Scientist: The target is a T9SS C-terminal target domain-containing protein from the Bacteroidota/Chlorobiota group, possibly just one domain of it.
Target sequence: MDIVKPSAGDKPSDYSLNQNYPNPFNPTTTISYSIKSAGDVTLKVYDMLGTEVANLVNERQEAGNYSIEFNAAELPSGIYVYRLASGNFMETKKLVLLK
The starting nanobody, numbered straight along the chain: QVQLQESGGGLVQPGGSLRLSCTASESLSRFNRLGWYRQISGKERELVARIHIFITKIDYSDSVKGRFTITRDNTKNTVYLQMNSLKRGDTAVYYCNAEPIPSSSDGDIWGQGTQVTVSS

Predicted structure:
């Protein structure tokens, strides 16, 4: 007999990576995400060639909702990707810097 | 090899000011964060101030908030620590520290340190 139990407490029920806002942006944008289970979290930014250009989060985080302001003043205008990884969760989105 | 060069340390009276400089051998955009640690004699190295290059965050230890200010000049690859209202307890060796991009198993980069002495 299968019983599905809801998530308890005020922790997020799932991992998520939100689209940055504003997008396009100049030179700051907000990236928000959710962590379902405590663990090591990375949030990295890459150029379109796959080269890492920034490491915004690299730490252990508890389950919760997070928001970080990415300041790309040191990067040239263009399209970048940002990738959230924690445990087996991984999601990537694009952001557009227009300076 | 990436190098960090500190300068600006010295002897100052209580209540005085000093400005430390840390110049990197590469553009500051090659680092995720740069900052200052200090080692007070007989104690472990502790964070003083840290600026993050790609996120809007500046960290200060509680003991220096309101007295010290970290800034940067990207055109000179330099991070500054303005130390005002210096106290005898601020006497320490101050080290510049940086986290490179990409983060590597080799760890952070450290300068050689500059002595700050607060004495009458």
């Amino acid at each position: 007999m299968d019983i599905v139990k809801p998530s308890a407490g005020d922790k997020p029920s799932d991992y998520s990576l939100n689209q940055n806002y504003p997008n396009p942006f100049n030179p700051t944008t907000t990236i928000s995400y959710s962590i379902k289970s405590a663990g090591d979290v990375t949030l990295k930014v890459y150029d379109m060639l796959g080269t890492e250009v920034a490491n915004l989060v690299n730490e252990r985080q508890e389950a919760g909702n997070y928001s970080i302001e990415f300041n790309a003043a040191e990067l040239p205008s263009g399209i970048y990707v940002y990738r959230l990884a924690s445990g087996n969760f991984m999601e990537t989105k694009k952001l557009v810097l227009l300076k | 090899q990436v190098q960090l060069q500190e300068s600006g340390g010295g002897l100052v009276q209580p209540g005085g000011s000093l400005r430390l400089s840390c110049t990197a051998s590469e553009s500051l955009s090659r680092f995720n964060r740069l900052g200052w640690y200090r080692q007070i004699s007989g104690k472990e190295r502790e964070l003083v101030a840290r600026i993050h290059i790609f996120i809007t965050k500046i960290d200060y230890s509680d003991s220096v908030k309101g007295r010290f200010t970290i800034t940067r000049d990207n055109t000179k690859n330099t991070v500054y620590l303005q130390m005002n209202s210096l106290k005898r307890g601020d006497t320490a060796v101050y080290y510049c520290n940086a986290e490179p991009i990409p983060s590597s198993s080799d760890g952070d980069i450290w300068g050689q340190g500059t002595q700050v002495t607060v004495s009458s």

Colleague: Everything we say about structure or binding here is computed, not measured.

Scientist: First mutation: I101→R, in CDR3. How should this mutant rank against the best design so far, which is the start itself?

Colleague: Far below it, by prediction. I101 rests against the target's E52 and V53. With R101 the model no longer settles on a reliable way of docking. My inference is that a long, charged side chain suits this spot poorly where a compact, greasy one sat. The start stays the best design so far.

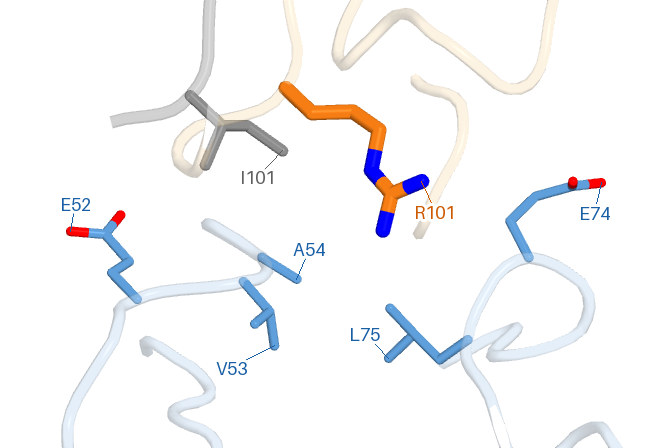
I101→R in close-up, with the old side chain gray, the new one orange and target residues E52, V53, A54, E74 and L75 blue. Each close-up shows one of several predicted models, with close polar atoms joined by dashes; the text follows the consensus of the predictions, so the two can differ.

Scientist: Now N32→T, in CDR1 of the starting design. Could it cost the binder some of its grip?

Colleague: Yes, the predicted grip loosens badly. N32's side chain hydrogen-bonds to the backbone of the target's N55 and also lies against that residue. With T32, no dependable docking is left to read contacts from. T is polar too, but it is shorter and lacks the amide, which probably matters here. The start is kept.

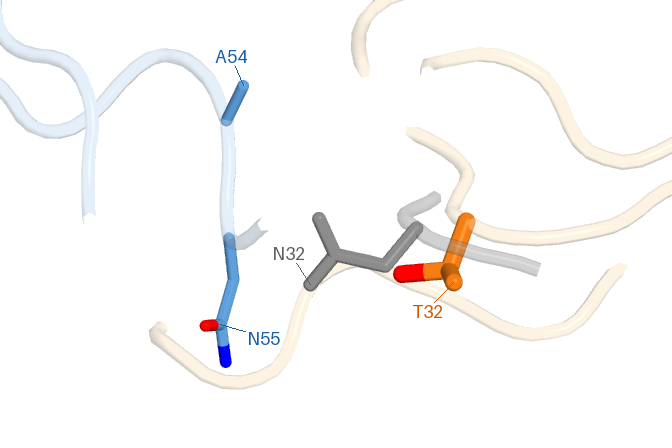
N32→T in close-up, with target residues A54 and N55.

Scientist: Take P102→T, in CDR3 of the same design. How would you rate it?

Colleague: Harmful, most likely, though the model still docks it. P102 only grazes the target's E52, and T102 does the same. Elsewhere, the binder's F54 lets go of the target's E74. That is a small change, and the contacts don't really explain the predicted drop. The start remains the one to beat.

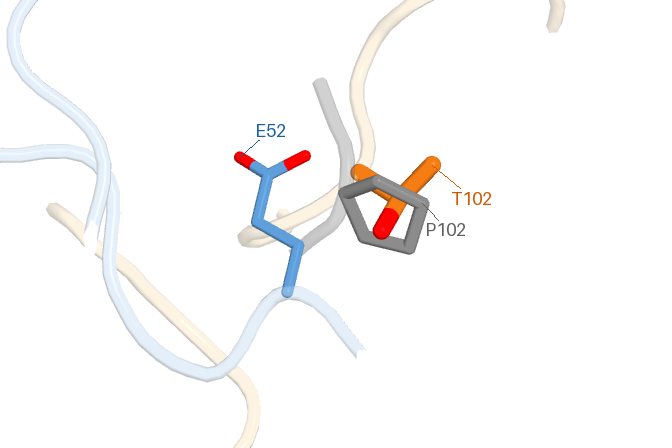
P102→T in close-up, with target residue E52.

Scientist: On to CDR2, with F54→I. Up, down or flat for binding?

Colleague: Down, and by a lot, in the predictions. F54 does plenty in the start: its ring lies against the target's A54, F70, E74 and L75, while its backbone pairs with that of N71. With I54 the model finds no docking it trusts. I is greasy as well, but smaller, not aromatic, and branched right beside the backbone; that branching may be what doesn't suit the site. We stay with the start.

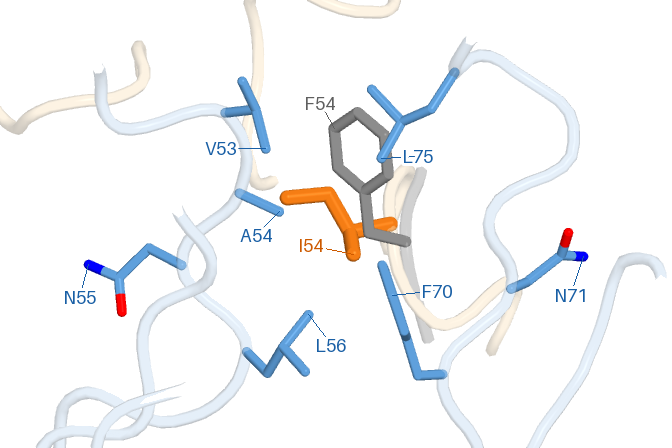
F54→I, laid onto the earlier design's pose, with target residues V53, A54, N55, L56, F70, N71 and L75.

Scientist: Back to CDR1 for N32→Q. Is that expected to enhance affinity or reduce it?

Colleague: Expected to reduce it, strongly. Q keeps the amide that T lacked, yet the docking becomes unreliable again, and the bond from N32 to the backbone of the target's N55 can't be counted on. Q is one carbon longer, so the likely lesson is that length matters here as well as the amide. The start holds its place.

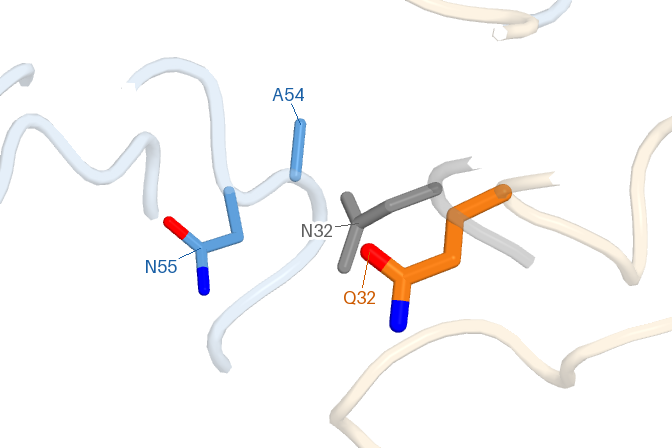
N32→Q in close-up, with target residues A54 and N55.

Scientist: What about T56→F, in CDR2? Favourable or unfavourable?

Colleague: Neither; it is predicted to be about neutral. T56 bonds to the target's E69 through both its backbone and its side chain, and touches it too. F56 gives up both bonds but spreads over T28, E69 and N71. Perhaps the wider contact of the large ring makes up for the lost bonds. F54 also loses E74. With no gain, the mutation isn't carried forward.

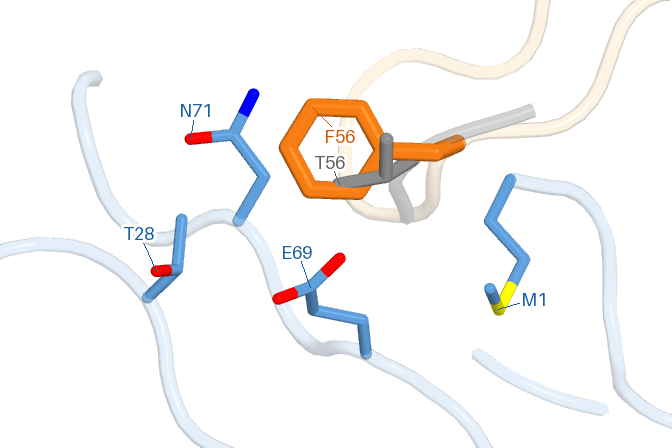
T56→F in close-up, with target residues M1, T28, E69 and N71.

Scientist: Position 102 again, now P102→H, still on the start. Where does this mutant rank?

Colleague: Below the best design so far, by prediction. Oddly, H102 makes fuller contact with the target's E52 than P102 did. F54 loses its touch on E74, but the neutral T56→F mutant lost that as well, so it is a weak explanation. The contacts leave this result open, and the start stays.

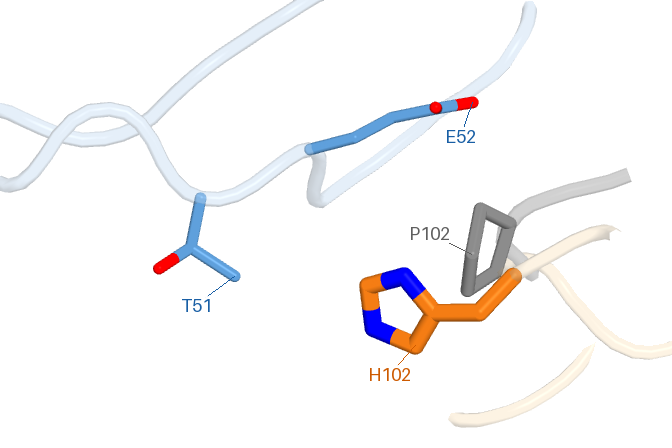
P102→H in close-up, with target residues T51 and E52.

Scientist: Next, two CDR2 mutations together: F54→L and T56→S. Could the pair cost the binder grip?

Colleague: No, the predicted grip stays about as before. L54 keeps A54, F70 and the backbone pairing with N71, and trades E74 and L75 for L56. S56 keeps only its side-chain bond to E69. Elsewhere I55 reaches E69, and S103 bonds to E52 through both backbone and side chain, while the binder's N74 drops its bond to the target's E74. Gains and losses may simply cancel, and the pair can't tell us what either mutation does alone. Neither is kept.

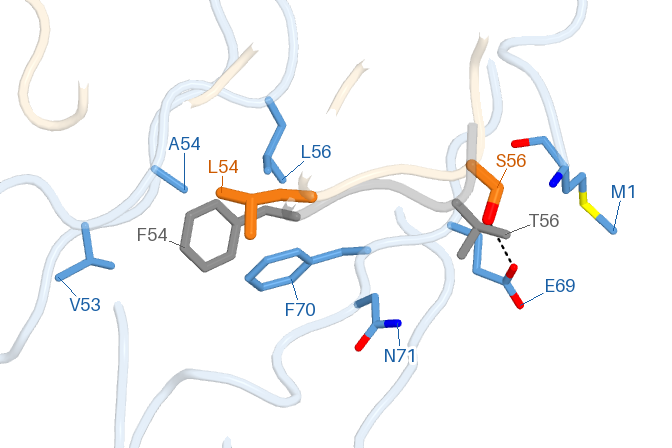
F54→L and T56→S in close-up, with target residues M1, V53, A54, L56, E69, F70 and N71.

Scientist: Then S103→G, in CDR3 of the start. Your rating?

Colleague: Harmful, most likely. S103's side chain hydrogen-bonds to the target's N55. G has no side chain to offer, and G103 holds no lasting contact with the target. Losing that bond is the likeliest reason for the predicted drop. F54 also comes away from E74. The start is still the best design so far.

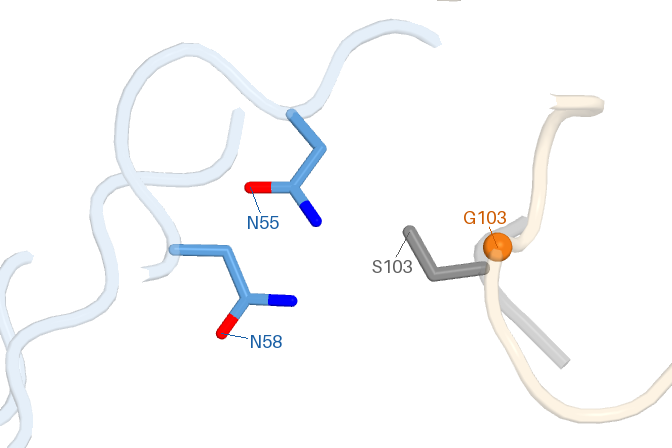
S103→G in close-up, with target residues N55 and N58.

Scientist: F54→N puts a small polar group in CDR2. Up, down or flat?

Colleague: Flat, roughly, in the predictions. N54 still touches A54 and F70 and keeps the backbone pairing with N71, but it loses E74 and L75. In exchange, I55 gains contact with E69, and S103 gains backbone and side-chain bonds to E52. Those gains may offset the smaller side chain. N, like L, is not branched next to the backbone as I is, which fits the idea raised earlier. The start is retained.

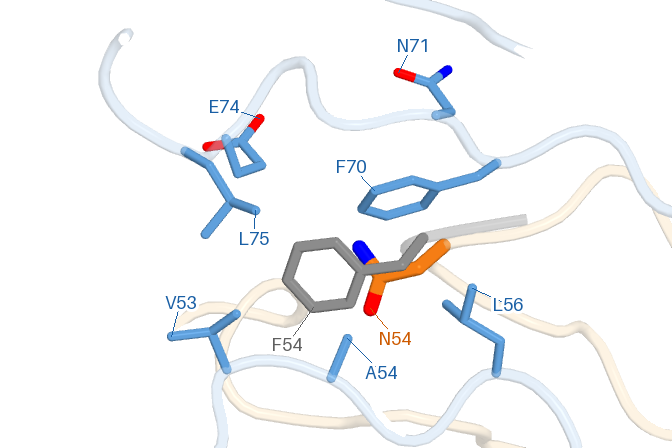
F54→N in close-up, with target residues V53, A54, L56, F70, N71, E74 and L75.

Scientist: I101→F keeps CDR3 greasy but adds a ring. Enhancing or reducing?

Colleague: Expected to be strongly reducing. I101 sits against E52 and V53, and with F101 the model loses confidence in the docking altogether. F is greasy enough, so its bulk is the likelier problem. R is larger than I too, so size could have counted against both. No change to the best design so far.

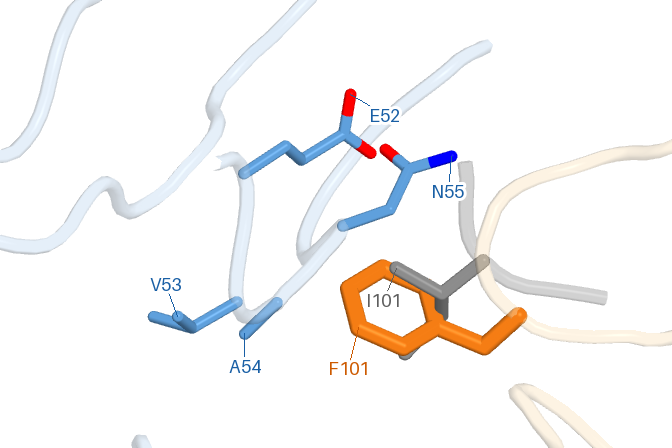
I101→F in close-up, with target residues E52, V53, A54 and N55.

Scientist: And S103→D, also in CDR3? Favourable or not?

Colleague: Unfavourable, according to the predictions. D103 keeps the hydrogen bond to the target's N55, so that isn't what goes missing. But it brings a negative charge close to E52, which is negative as well, and repulsion between the two is the probable cost. The start carries on.

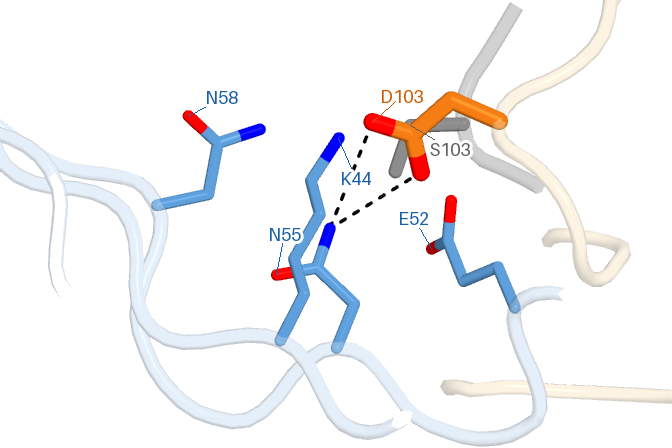
S103→D in close-up, with target residues K44, E52, N55 and N58.

Scientist: One more at that CDR3 isoleucine, I101→L. How does it rank?

Colleague: About level with the best design so far, by prediction. L101 gives up E52 but touches V53 and A54. Around it, contacts shuffle: L28 meets E74 and F54 meets V53, while F54 and N74 both lose E74. N32 now bonds to N55's side chain instead of its backbone. L is as greasy as I and about the same size, which probably explains why it is tolerated. The start is kept.

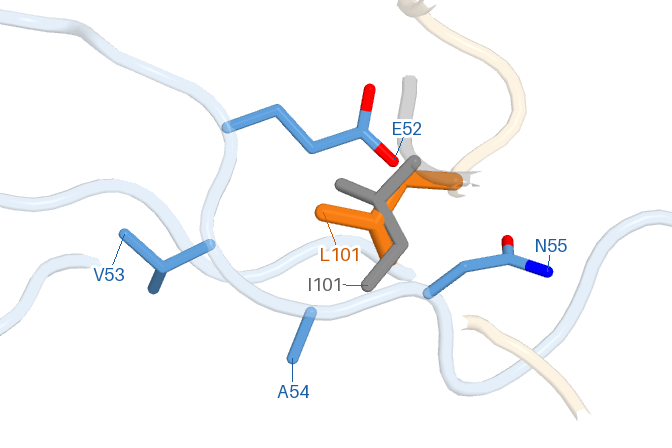
I101→L in close-up, with target residues E52, V53, A54 and N55.

Scientist: P102→R, then, on the start. Could this one cost grip?

Colleague: No, the predicted grip tightens. The direct contact is slim: R102 just brushes T51 and E52, and F54 loses E74. A plausible reason is charge, since R is positive and E52 negative, and neither T nor a mostly neutral H offers that as reliably. The P102→R mutant becomes the best design so far.

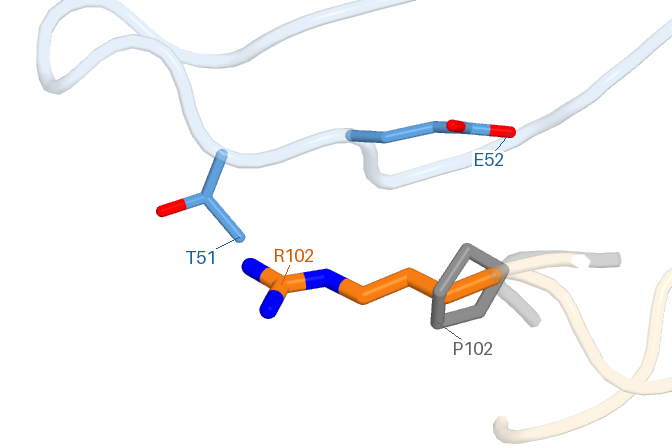
P102→R in close-up, with target residues T51 and E52.

Scientist: So R102 is in place. Onto that goes I55→V, in CDR2. Rate it.

Colleague: Beneficial, most likely. The contacts wouldn't have told you so: I55 touches the target's L56 and E69, whereas the smaller V55 touches only L56, and the binder's K57 loses D2. V is still greasy, which suits L56, but why it should be better is not visible here. V55 joins R102 in the best design so far.

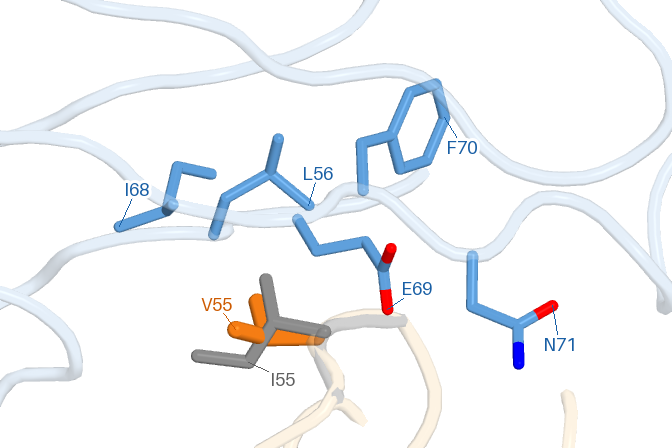
I55→V in close-up, with target residues L56, I68, E69, F70 and N71.

Scientist: With both of those aboard, try R33→V in CDR1 together with F54→I in CDR2. Up, down or flat?

Colleague: Down, by a wide margin, in the predictions. R33's side chain bonds to the backbone of N55, and V has no polar group to replace it. F54 touches A54, F70 and L75 and pairs with N71's backbone. The double mutant has no docking the model trusts. F54→I did just as badly alone in the start, so R33→V can't be judged from this. Both are dropped.

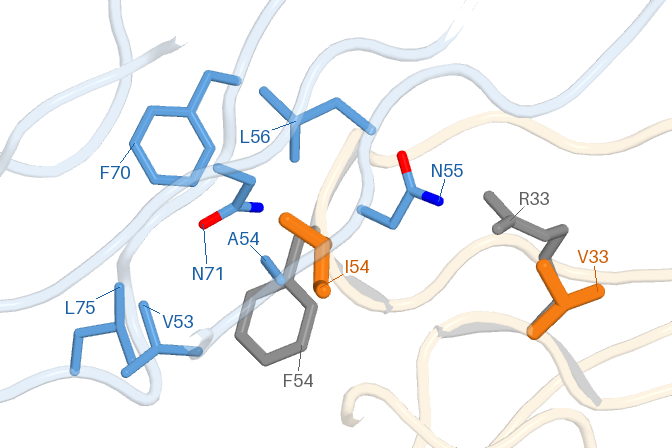
R33→V and F54→I, laid onto the earlier design's pose, with target residues V53, A54, N55, L56, F70, N71 and L75.

Scientist: Another CDR2 pair on the same design: F54→Y and K57→R. Enhancing or reducing?

Colleague: Expected to be enhancing. Y54 keeps all of F54's contacts and also touches E74. K57 merely lies against the target's M1, whereas R57 forms a salt bridge with E59, a natural match of opposite charges. Either change could be helping, and the pair doesn't separate them. Both go forward, so the best design so far carries Y54, V55, R57 and R102.

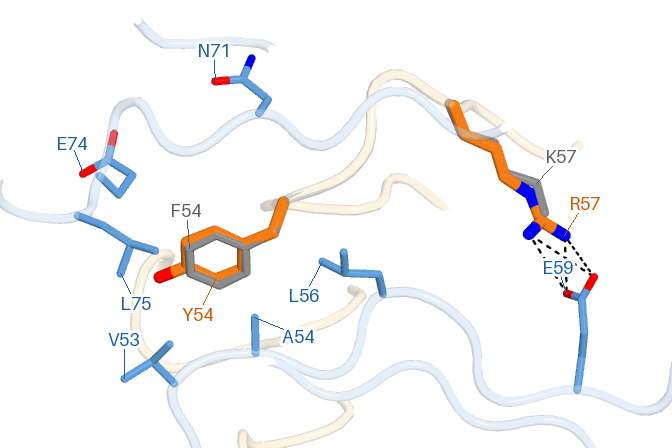
F54→Y and K57→R in close-up, with target residues V53, A54, L56, E59, N71, E74 and L75.

Scientist: I101→L was tried on the start. On this newer design, is it favourable or unfavourable?

Colleague: Unfavourable, and strongly so, in the predictions. I101 now touches E52, V53 and A54; L101 keeps the last two but loses E52. R33 also loses its bond to the backbone of N55, which may be the larger cost. The same mutation looked neutral before, so its effect seems to depend on the surrounding design. I101 stays.

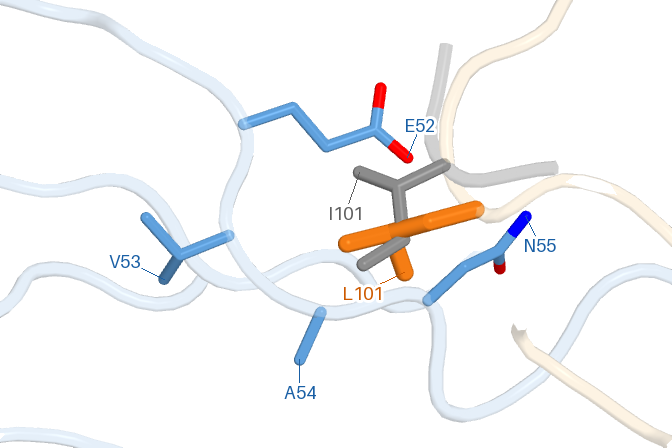
I101→L in close-up on the newer design, with target residues E52, V53, A54 and N55.

Scientist: And T56→S by itself, in CDR2? Where does it rank?

Colleague: About level with the best design so far, by prediction. S56 keeps everything T56 does with E69: the backbone pairing, the side-chain bond and the touch. S is T without a methyl group and still has the hydroxyl, so a flat result makes sense. T56 is kept.

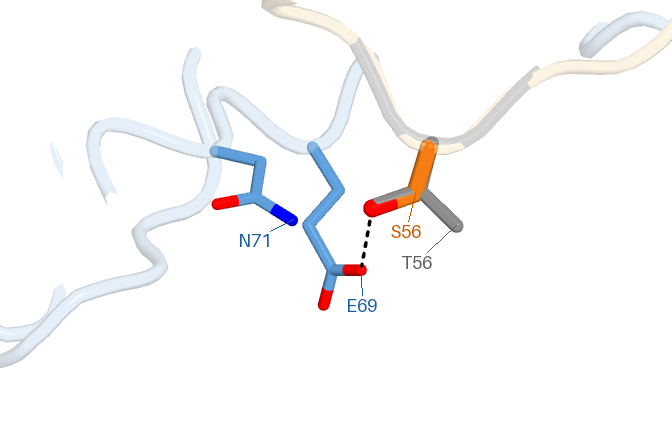
T56→S in close-up, with target residues E69 and N71.

Scientist: Which design finishes on top, then?

Colleague: The one with F54→Y, I55→V, K57→R and P102→R, predicted to bind far better than the start.
Final sequence: QVQLQESGGGLVQPGGSLRLSCTASESLSRFNRLGWYRQISGKERELVARIHIYVTRIDYSDSVKGRFTITRDNTKNTVYLQMNSLKRGDTAVYYCNAEPIRSSSDGDIWGQGTQVTVSS

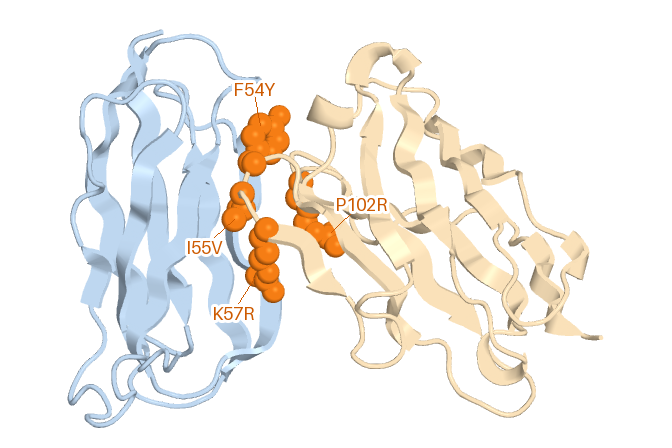
The whole final complex, with the target pale blue, the binder pale orange and the side chains that differ from the start as orange spheres.

Scientist: What does this target want from a binder, then?

Colleague: The predictions favor a CDR2 that pairs with the target's strands, with CDR1 and CDR3 closing around E52 to N55. At 54, Y is the best choice seen, though it arrived together with R57. N was tolerated, as was L alongside S56, but I failed both times. At 55, a small greasy V is favored against L56. At 56, a small hydroxyl side chain bonds well to E69; S matches T, and even F came out level.

Scientist: And the other two loops?

Colleague: Keep N32, since both the shorter T and the longer Q undid the docking. Keep I101 as well: R and F failed badly, and L was harmless only in the start. S103 should keep its small hydroxyl, because G loses the bond to N55 and D brings in the wrong charge. R33 looks useful for its bond to N55's backbone, but it was never tested alone.

Scientist: Is there a theme in the charges?

Colleague: The target shows acidic residues here: E52, E59, E69 and E74. Positive side chains at the edge look favored, with R102 near E52 and probably R57 on E59. Avoid adding negative charge near E52, and avoid bulk or charge at 101. And don't judge by contact counts alone: V55 touches less than I55 yet is predicted to be better, while H102 touches more than P102 and is predicted to be worse.